# Teaching a nanobody to grip a CptIN family toxin

The target was a CptIN family toxin from *Mycoplasma anserisalpingitidis*, the protein half of a type III toxin-antitoxin system. The binder was a nanobody, a single antibody domain that reaches its target mostly through three loops, CDR1 to CDR3. Every structure and every effect on binding described here was computed, and none was measured in an experiment. Residues are numbered sequentially along each chain.

Target sequence: MKVKEGYCYHIKDEFFIKFDSQNLLINKEDNGYRPHFYAIRDFENNEILWMIPISSRIKKYKKIMNDKFSKFNRCNTIVIGEFAHRQRAFLIQNAFPIKETYIDHIHVI

Starting design: QVQLVESGGGLVQAGGSLRLSCAASGSNFRILNSGWYRQAPGKERELVAAIFIGGSTNYADSVKGRFTISRDNAKNTVYLQMNSLKPEDTAVYYCNFNVLIIRSGRLVGDEYWGKGTPVTVSS

In silico complex, binder last:
């Protein structure tokens, strides 16, 4: 499978078992596996893909965004996007580097 | 790290059309969302149109049906096609990008604004 920047993927559970981080969100949300956005390949280490976890919990993350806007007049840690007319939260604050070997399959609409 | 180049503004008669473009250049970034804002003299800057990562669009009520936002991902360029222009569309138009950048070994979000493109619609 050839991975492309700008697409969403599902990541193998083994990654989340091997790597424990306070900022690493669990690989599931509600009744399904969390899709991850492949933002960019690292230019200094081409083995590294930068992944952003996606959430459907729009109300939760809009509240966090609004709080940051009221305190700092900006929010650069969360961005709302849309896929197939559904809003998604892109959780930049939880982005992480990963090797391609941990990508399981593309998240298809 | 990201530089924006705006073009396409100017003077046009009411009922006419203009196409604005805004190209982002640089290395190690990806555009997540883009949009156009405008500011008329003595008024606050307002959103005109936005296009999101998945291709969905959002328009101000005052421009719906007349303006169309589009993008060319290969060129990192966003366009605003403005048709049926009215004198009340007179403003400076600013493009805006929400981007993802690798900085100091981390992925961070950032926001970039164009310098502004004047549009004048005469009666």
């Amino acid at each position: 499978m050839k991975v492309k920047e700008g697409y969403c993927y599902h990541i193998k559970d083994e990654f989340f078992i091997k790597f424990d981080s306070q900022n690493l969100l669990i690989n599931k949300e509600d009744n399904g596996y969390r899709p991850h956005f492949y933002a960019i390949r690292d230019f200094e280490n081409n083995e590294i893909l930068w992944m952003i976890p996606i959430s459907s919990r729009i109300k939760k993350y809009k509240k966090i965004m609004n709080d940051k806007f009221s305190k700092f007049n900006r929010c650069n840690t969360i961005v709302i996007g849309e896929f197939a007319h559904r809003q998604r939260a892109f959780l930049i604050q939880n982005a992480f580097p990963i090797k391609e070997t941990y990508i399981d399959h593309i998240h298809v609409i | 790290q990201v530089q924006l180049v705006e073009s396409g503004g100017g003077l046009v008669q009411a009922g006419g059309s203009l196409r604005l473009s805004c190209a982002a250049s640089g290395s190690n970034f990806r555009i997540l969302n883009s949009g156009w804002y405008r500011q008329a003299p003595g008024k606050e800057r307002e959103l005109v149109a936005a296009i999101f990562i998945g291709g969905s669009t959002n328009y101000a009520d005052s421009v719906k049906g007349r303006f169309t936002i589009s993008r060319d991902n290969a060129k990192n360029t966003v366009y605003l096609q403005m048709n049926s222009l009215k004198p009340e569309d007179t403003a400076v138009y600013y493009c805006n990008f929400n981007v993802l950048i690798i900085r100091s070994g981390r992925l961070v979000g950032d926001e970039y604004w164009g310098k502004g493109t004047p549009v004048t619609v005469s009666s």

In the starting model, all three loops lay against a largely greasy face of the toxin, edged with a few polar and charged groups. In CDR1, the binder's Arg30 formed a salt bridge with the target's Glu5, Leu32 rested against Val79 and Phe90, and the Asn33 side chain hydrogen-bonded to the backbone of Ile80. In CDR2, Ile53 lay against Phe37 and Phe90, while Ser56 hydrogen-bonded to Glu82. CDR3 brought Leu100, Ile102 and Leu107 to a greasy patch that included Ile40, Trp50 and Ile52.

Each design below altered the running best, meaning the best-ranked design up to that point.

## 1. N33L

The first design replaced the polar Asn33 of CDR1 with leucine. For this binder, N33L was predicted to help binding, by a clear margin, and it became the running best. Asn33 had hydrogen-bonded to the backbone of the target's Ile80; Leu33 gave that up and lay against Val79 instead. Nearby, the binder's Phe52 gained contact with Phe90. A likely reason is that a greasy side chain suited this greasy stretch better than a polar one.

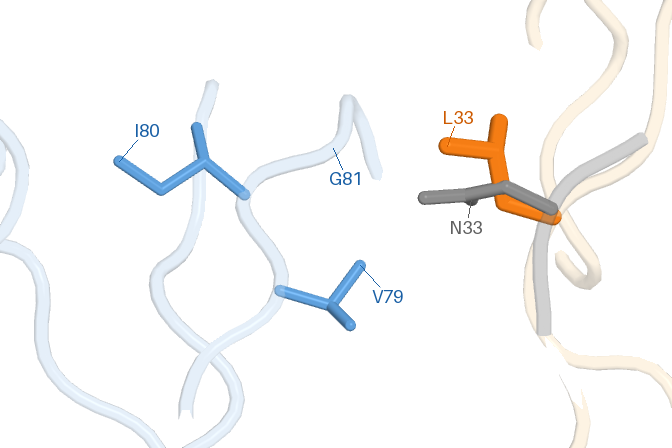
N33L in close-up, with the old side chain in gray, the new one in orange and the target's Val79, Ile80 and Gly81 in blue. Only one of the repeated predictions is pictured each time, with dashes for its possible hydrogen bonds; a bond that most other predictions lack is treated as absent in the text.

## 2. S34M

The next design changed the neighboring CDR1 residue, swapping small Ser34 for the longer, greasier methionine. If S34M was applied to the binder, predicted binding would stay flat, so the mutation was not carried forward. Neither Ser34 nor Met34 kept any lasting contact with the target, which probably explains why the exchange mattered so little.

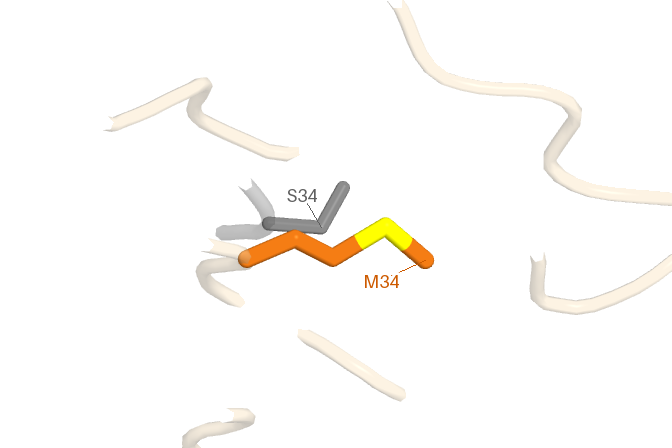
S34M in close-up, with no target residue near enough to be drawn.

## 3. L32P/L100D/L107I

This design made three mutations at once: L32P in CDR1, and L100D and L107I in CDR3. What L32P/L100D/L107I produced, where the target was concerned, was far weaker predicted binding, and the running best stood. Before the change, Leu32 touched Phe37, Val79 and Phe90, Leu100 touched Ile52 and Ile92, and Leu107 touched Trp50, Ile52 and Ala95. Afterward the model found no placement it could trust, so no new contacts can be described. Asp100 would have set a negative charge among greasy residues, a plausible cause of trouble, but the trio was never separated.

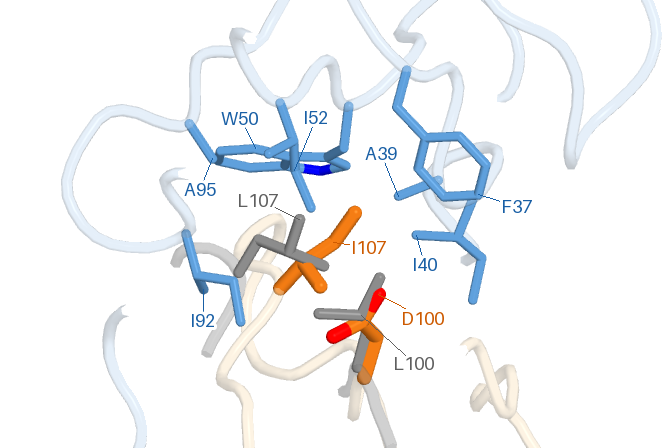
L100D and L107I laid onto the earlier design's pose, with the target's Phe37, Ala39, Ile40, Trp50, Ile52, Ile92 and Ala95.

## 4. R30Y

Here the charged Arg30 of CDR1 became tyrosine, which is aromatic and uncharged. For this binder, R30Y was predicted to hinder binding severely, and it was set aside. Arg30 had held a salt bridge with the target's Glu5 and a side-chain hydrogen bond to the backbone of Ala39. With Tyr30, the model again lacked a dependable pose. The mutation stood alone, so the predicted loss belongs to it, but the contacts cannot say whether the missing charge or the new ring did more harm.

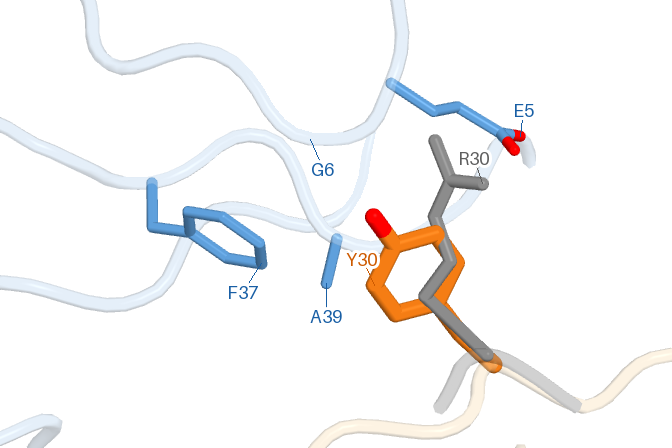
R30Y in close-up, with the target's Glu5, Gly6, Phe37 and Ala39.

## 5. I53G

This design stripped the side chain from Ile53 in CDR2, leaving glycine. If I53G was applied to the binder, predicted binding would go up, and by a lot; the mutation was kept. Ile53 had rested against the target's Phe37, whereas Gly53 made only slight contact with Gly6. Elsewhere, Ser56 reached Phe83, Asn58 reached Glu82 and Asn98 reached Val79, although a backbone hydrogen bond between Gly109 and Asn76 was lost. One inference is that removing a bulky side chain let the neighboring residues settle better.

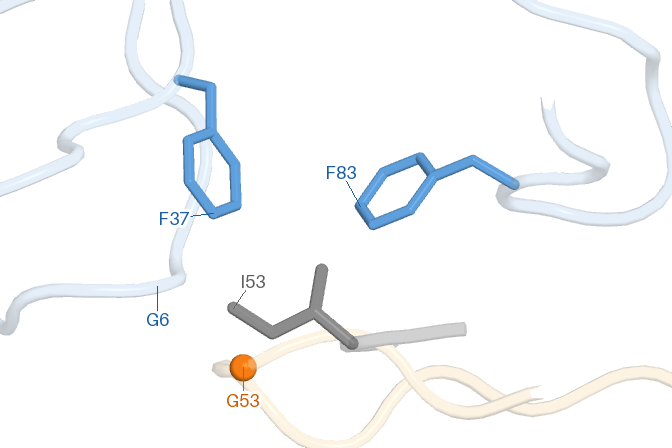
I53G in close-up, with the target's Gly6, Phe37 and Phe83.

## 6. R30Y/F52I/D110E

Tyrosine returned at position 30, now joined by F52I in CDR2 and D110E in CDR3. What R30Y/F52I/D110E produced, where the target was concerned, was much weaker predicted binding, so none of the three was kept. Tyr30 lay against Phe37 and Ile40 but lost Arg30's salt bridge with Glu5. Ile52 kept Phe52's contacts with Phe83 and Phe90 while losing those with Gly81 and Glu82. Glu110 no longer formed the salt bridge that Asp110 had made with the target's Arg74. Since R30Y had done badly alone in an earlier background, it is the leading suspect, though this trial does not isolate it.

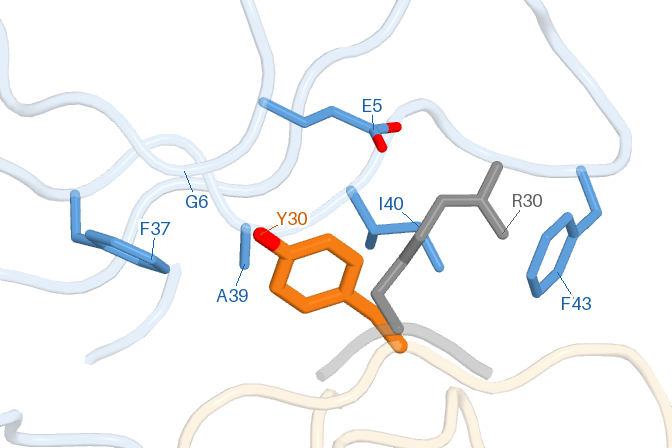
R30Y in close-up, with the target's Glu5, Gly6, Phe37, Ala39, Ile40 and Phe43.

## 7. F52L/I101R/E111S

This design combined F52L in CDR2 with I101R and E111S in CDR3. For this binder, F52L/I101R/E111S was predicted to help binding clearly, and all three mutations were carried forward. Leu52 stayed against the target's Phe83 and Phe90 but lost Phe52's contacts with Gly81 and Glu82. Positions 101 and 111 had no lasting target contact before or after. Leu33 regained Val79, and the backbone hydrogen bond between Gly109 and Asn76 returned. Leucine may have been a neater greasy fit than the larger phenylalanine, but the gain belongs to the set.

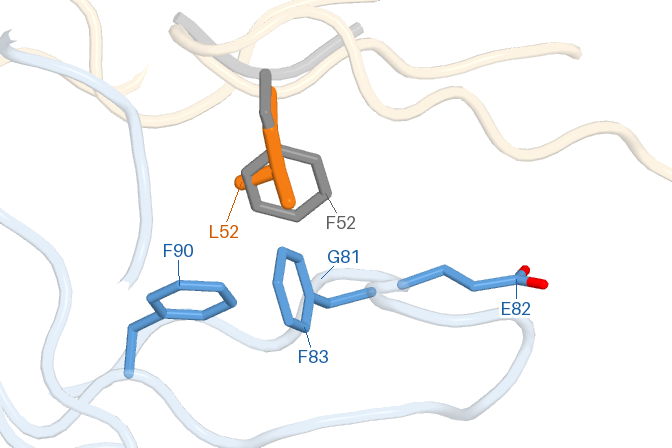
F52L in close-up, with the target's Gly81, Glu82, Phe83 and Phe90.

## 8. T57A/L100I/D110E

Three more mutations came together: T57A in CDR2, and L100I and D110E in CDR3. If T57A/L100I/D110E was applied to the binder, predicted binding would go up by a clear margin, and the trio joined the running best. Ala57 only grazed Phe83, where Thr57 had made no lasting contact. Ile100 kept Leu100's contacts with Ala39 and Ile52 but lost Ile92, and Glu110 lost Asp110's salt bridge with Arg74. The binder also shifted, bringing Leu47 to Glu82, Ala50 to Phe83 and Leu33 to Gly81. The new pose may have repaid the lost contacts, though no single mutation can be credited.

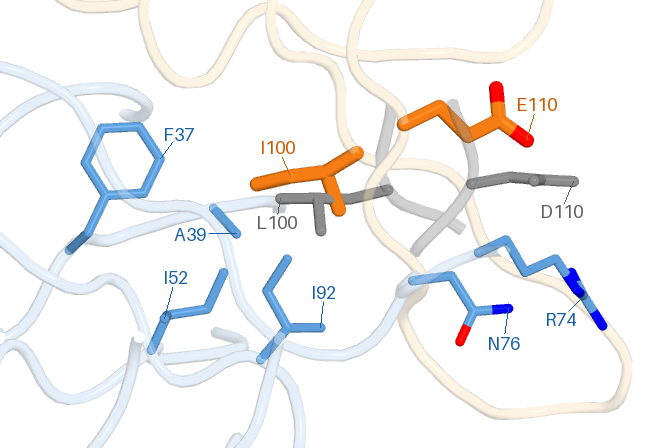
L100I and D110E in close-up, with the target's Phe37, Ala39, Ile52, Arg74, Asn76 and Ile92.

## 9. I31V/L33F/L52T

This design paired two CDR1 mutations, I31V and L33F, with L52T in CDR2. What I31V/L33F/L52T produced, where the target was concerned, was far weaker predicted binding, and the running best was unchanged. Val31 kept Ile31's faint contact with Phe37, and Thr52 still met Phe83. Phe33 touched Val79, Gly81, Phe83 and Phe90, where Leu33 had touched only Gly81. Meanwhile, Ala50 lost Phe83 and Asn58 lost its contact with Ala84. The larger ring at position 33 may have crowded its neighbors, but the mutations were not tested apart.

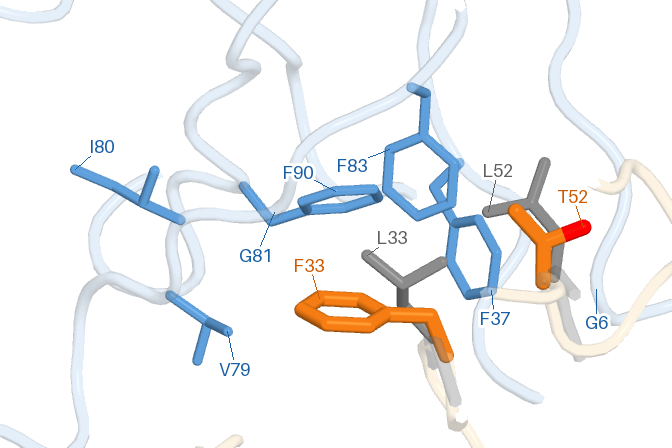
L33F and L52T in close-up, with the target's Gly6, Phe37, Val79, Ile80, Gly81, Phe83 and Phe90.

## 10. L32I/L52K/S56G

The next combination was L32I in CDR1 with L52K and S56G in CDR2. For this binder, L32I/L52K/S56G was predicted to hinder binding badly, and it was dropped. Leu32 had touched the target's Phe37, Val79 and Phe90, Leu52 had rested on Phe83, and Ser56 had lightly met Tyr7 and Phe83. The model gave no trustworthy pose for the replacements. Lys52 would have put a positive charge where a greasy side chain had faced an aromatic ring, a plausible but unproven cause.

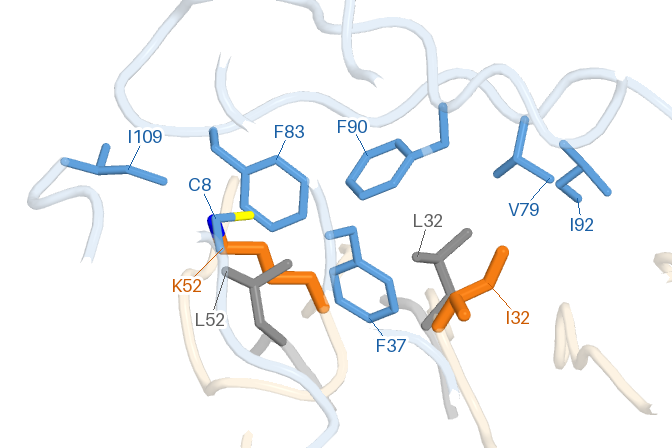
L32I and L52K in close-up, with the target's Cys8, Phe37, Val79, Phe83, Phe90, Ile92 and Ile109.

## 11. S56I

Position 56 in CDR2 was then changed alone, from small, polar serine to greasy isoleucine. If S56I was applied to the binder, predicted binding would stay flat, and serine was retained. Ile56 made fuller contact with the target's Tyr7 and Phe83, which Ser56 had only brushed. The contacts do not explain why this brought no predicted benefit.

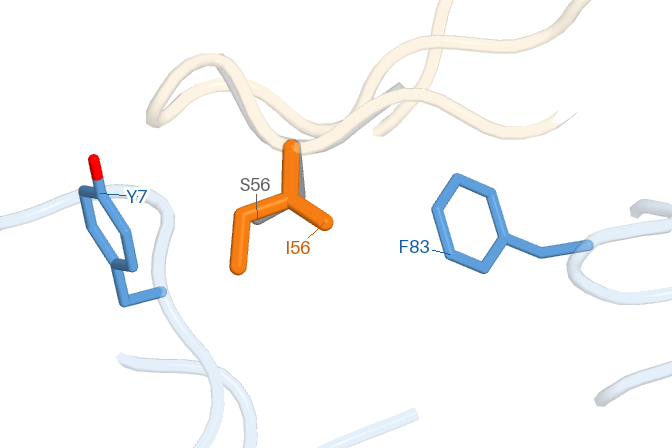
S56I in close-up, with the target's Tyr7 and Phe83.

## 12. G53I/V108L/G109F

This design restored isoleucine at position 53 in CDR2 and added V108L and G109F in CDR3. What G53I/V108L/G109F produced, where the target was concerned, was much weaker predicted binding, so the running best held. Ile53 lay against Phe37 again. Leu108 lost Val108's contact with Asn76, and Phe109 replaced Gly109's backbone hydrogen bond to Asn76 with contacts to Asn76, Val79 and Ile92. The pose moved too, costing Leu47 its contact with Glu82 and Ala50 its contact with Phe83. Bulk at two former glycines may have forced that shift, but the shares are unknown.

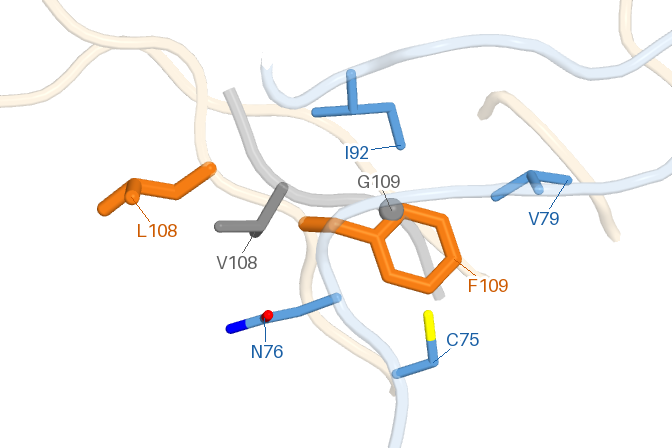
V108L and G109F in close-up, with the target's Cys75, Asn76, Val79 and Ile92.

## 13. G53D

Position 53 changed once more, this time alone, from glycine to the negatively charged aspartate. For this binder, G53D was predicted to hinder binding strongly, and glycine stayed. Asp53 pressed on the target's Gly6 and Phe37, which Gly53 had touched only lightly. Arg30 gained contact with Glu5 and a side-chain hydrogen bond to the backbone of Ala39, but lost Ile40. The likely problem was a charged side chain against aromatic Phe37, in a spot where glycine had taken up almost no room.

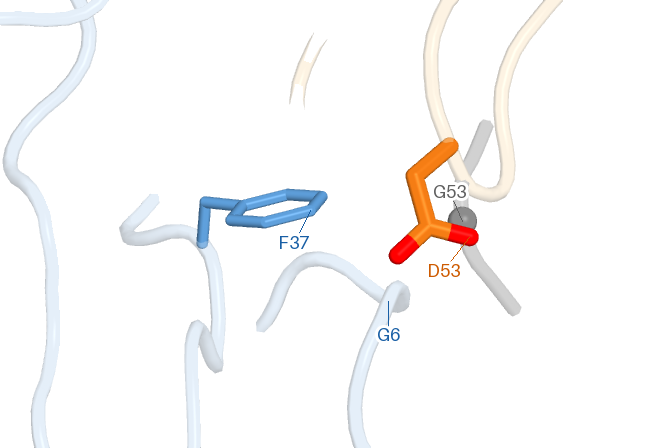
G53D in close-up, with the target's Gly6 and Phe37.

## 14. N58L

This design replaced polar Asn58, in CDR2, with leucine. If N58L was applied to the binder, predicted binding would go down sharply, and the mutation was rejected. The Asn58 side chain had hydrogen-bonded to the backbone of the target's Ala84 while also touching Phe83 and Ala84. Leu58 met Glu82 instead, and the whole pose shifted, with Leu47 and Ala50 losing their contacts. Leucine's side chain cannot hydrogen-bond, which probably accounts for part of the loss.

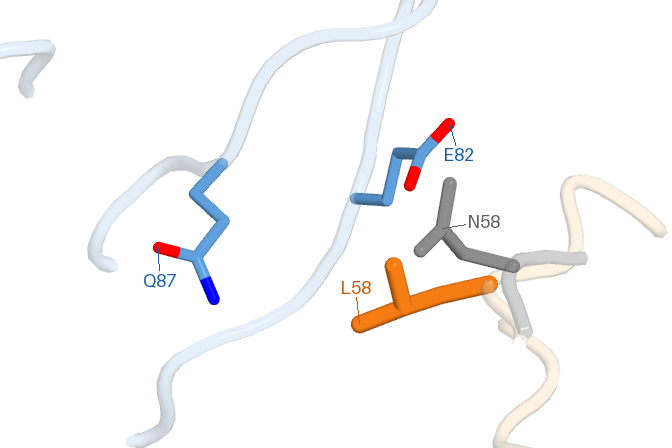
N58L in close-up, with the old binder laid onto the new pose and the target's Glu82 and Gln87.

## 15. R30L

Arg30 in CDR1 was next exchanged for leucine, greasy and uncharged. What R30L produced, where the target was concerned, was essentially unaltered predicted binding, so arginine remained. The salt bridge with Glu5 disappeared, but Leu30 kept the contact with Ile40. The greasy side chain may have made up for the lost charge. If so, the trouble with tyrosine here probably came more from its ring than from the missing salt bridge.

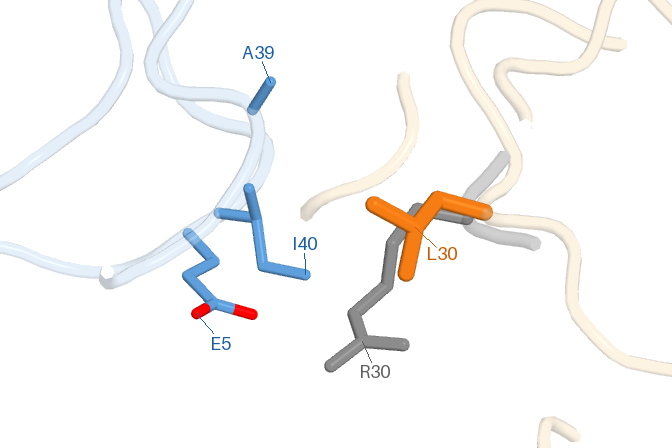
R30L in close-up, with the target's Glu5, Ala39 and Ile40.

## 16. L32F/G54P/V108A

This design joined L32F in CDR1, G54P in CDR2 and V108A in CDR3. For this binder, L32F/G54P/V108A was predicted to hinder binding severely, and none of it was kept. Phe32 held Leu32's contacts with Phe37, Val79 and Phe90, and Ala108 still met Asn76. Pro54 touched Gly6 and Tyr7 but lost the backbone hydrogen bonds that Gly54 had made to both. Proline's restricted backbone makes G54P the likeliest culprit, although it was not tried alone.

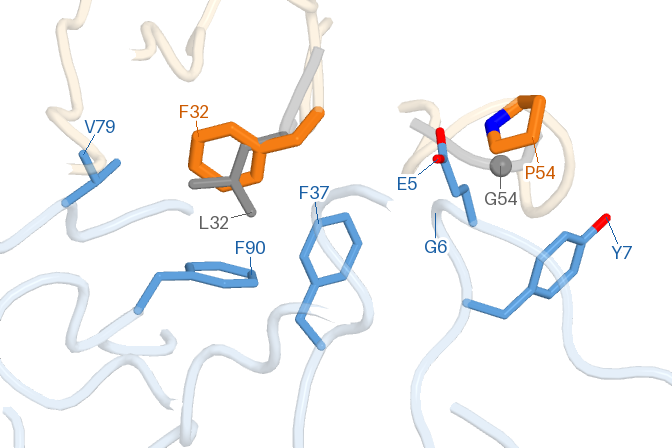
L32F and G54P in close-up, with the target's Glu5, Gly6, Tyr7, Phe37, Val79 and Phe90.

## 17. A50T

The mutation here was A50T in CDR2, trading a small side chain for a slightly larger, polar one. If A50T was applied to the binder, predicted binding would go down, clearly though not drastically, and alanine was kept. Ala50 had rested against the target's Phe83; Thr50 made no lasting contact. Asn58 also lost its hydrogen bond to the backbone of Ala84, reaching Glu82 instead. Threonine's extra bulk and polarity probably suited the spot beside Phe83 poorly.

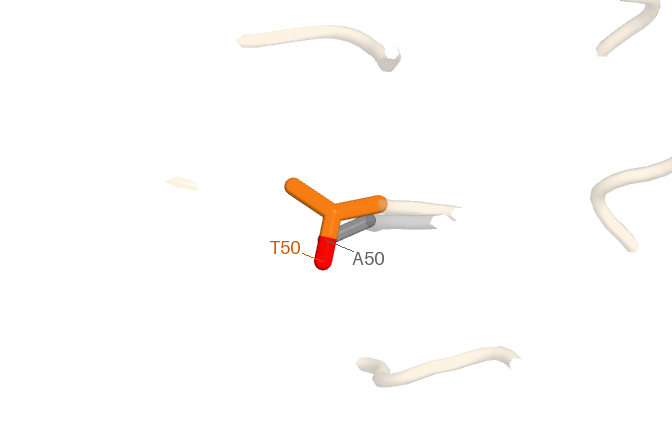
A50T in close-up, with the old binder laid onto the new pose and no target residue near enough to be drawn.

## The final design

The overall best was design 8, predicted to bind far better than the starting design. It carried N33L, I53G, F52L, I101R, E111S, T57A, L100I and D110E.

Final design: QVQLVESGGGLVQAGGSLRLSCAASGSNFRILLSGWYRQAPGKERELVAAILGGGSANYADSVKGRFTISRDNAKNTVYLQMNSLKPEDTAVYYCNFNVIRIRSGRLVGESYWGKGTPVTVSS

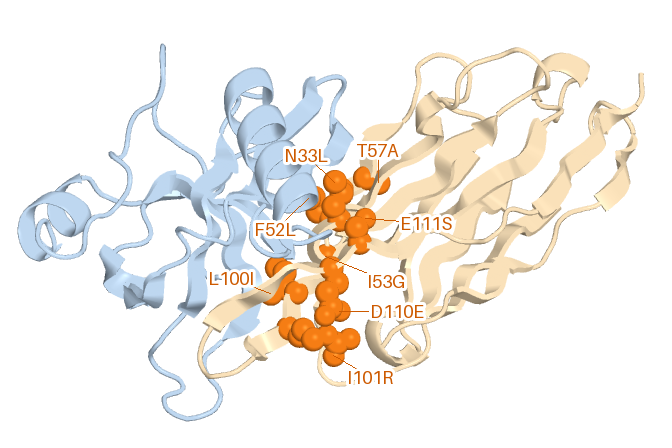
The whole final complex, with the target in pale blue, the binder in pale orange and the side chains that differ from the start as orange spheres.

## What this target wants from a binder

The predictions favor a close-fitting CDR2. Position 53 wants glycine: isoleucine gave way to it with a large gain, and aspartate alone undid much of the benefit. Position 50 wants a small alanine beside the target's Phe83, and position 58 wants asparagine, whose side chain can hydrogen-bond to the backbone of Ala84. Glycine at 54 also looks valuable for its backbone hydrogen bonds to Gly6 and Tyr7, though proline was tested there only in company.

Greasy side chains suit the positions facing the toxin's greasy surface. Leucine beat asparagine at 33. Leucine at 32 and 52, and leucine or isoleucine at 100, fit the same pattern, but the evidence there comes from combined mutations. Position 30 accepts arginine or leucine but not, it seems, tyrosine. Positions 34 and 56 tolerated the one single swap tried at each.

The things to avoid are bulk or charge at 53, loss of the hydrogen-bonding side chain at 58, and, more tentatively, charge at 52 or 100. Extra contact is not a reliable goal in itself: Ile56 gained it without predicted benefit, and Asp53 gained it at a heavy predicted cost. For this toxin, the predictions favor fit over reach.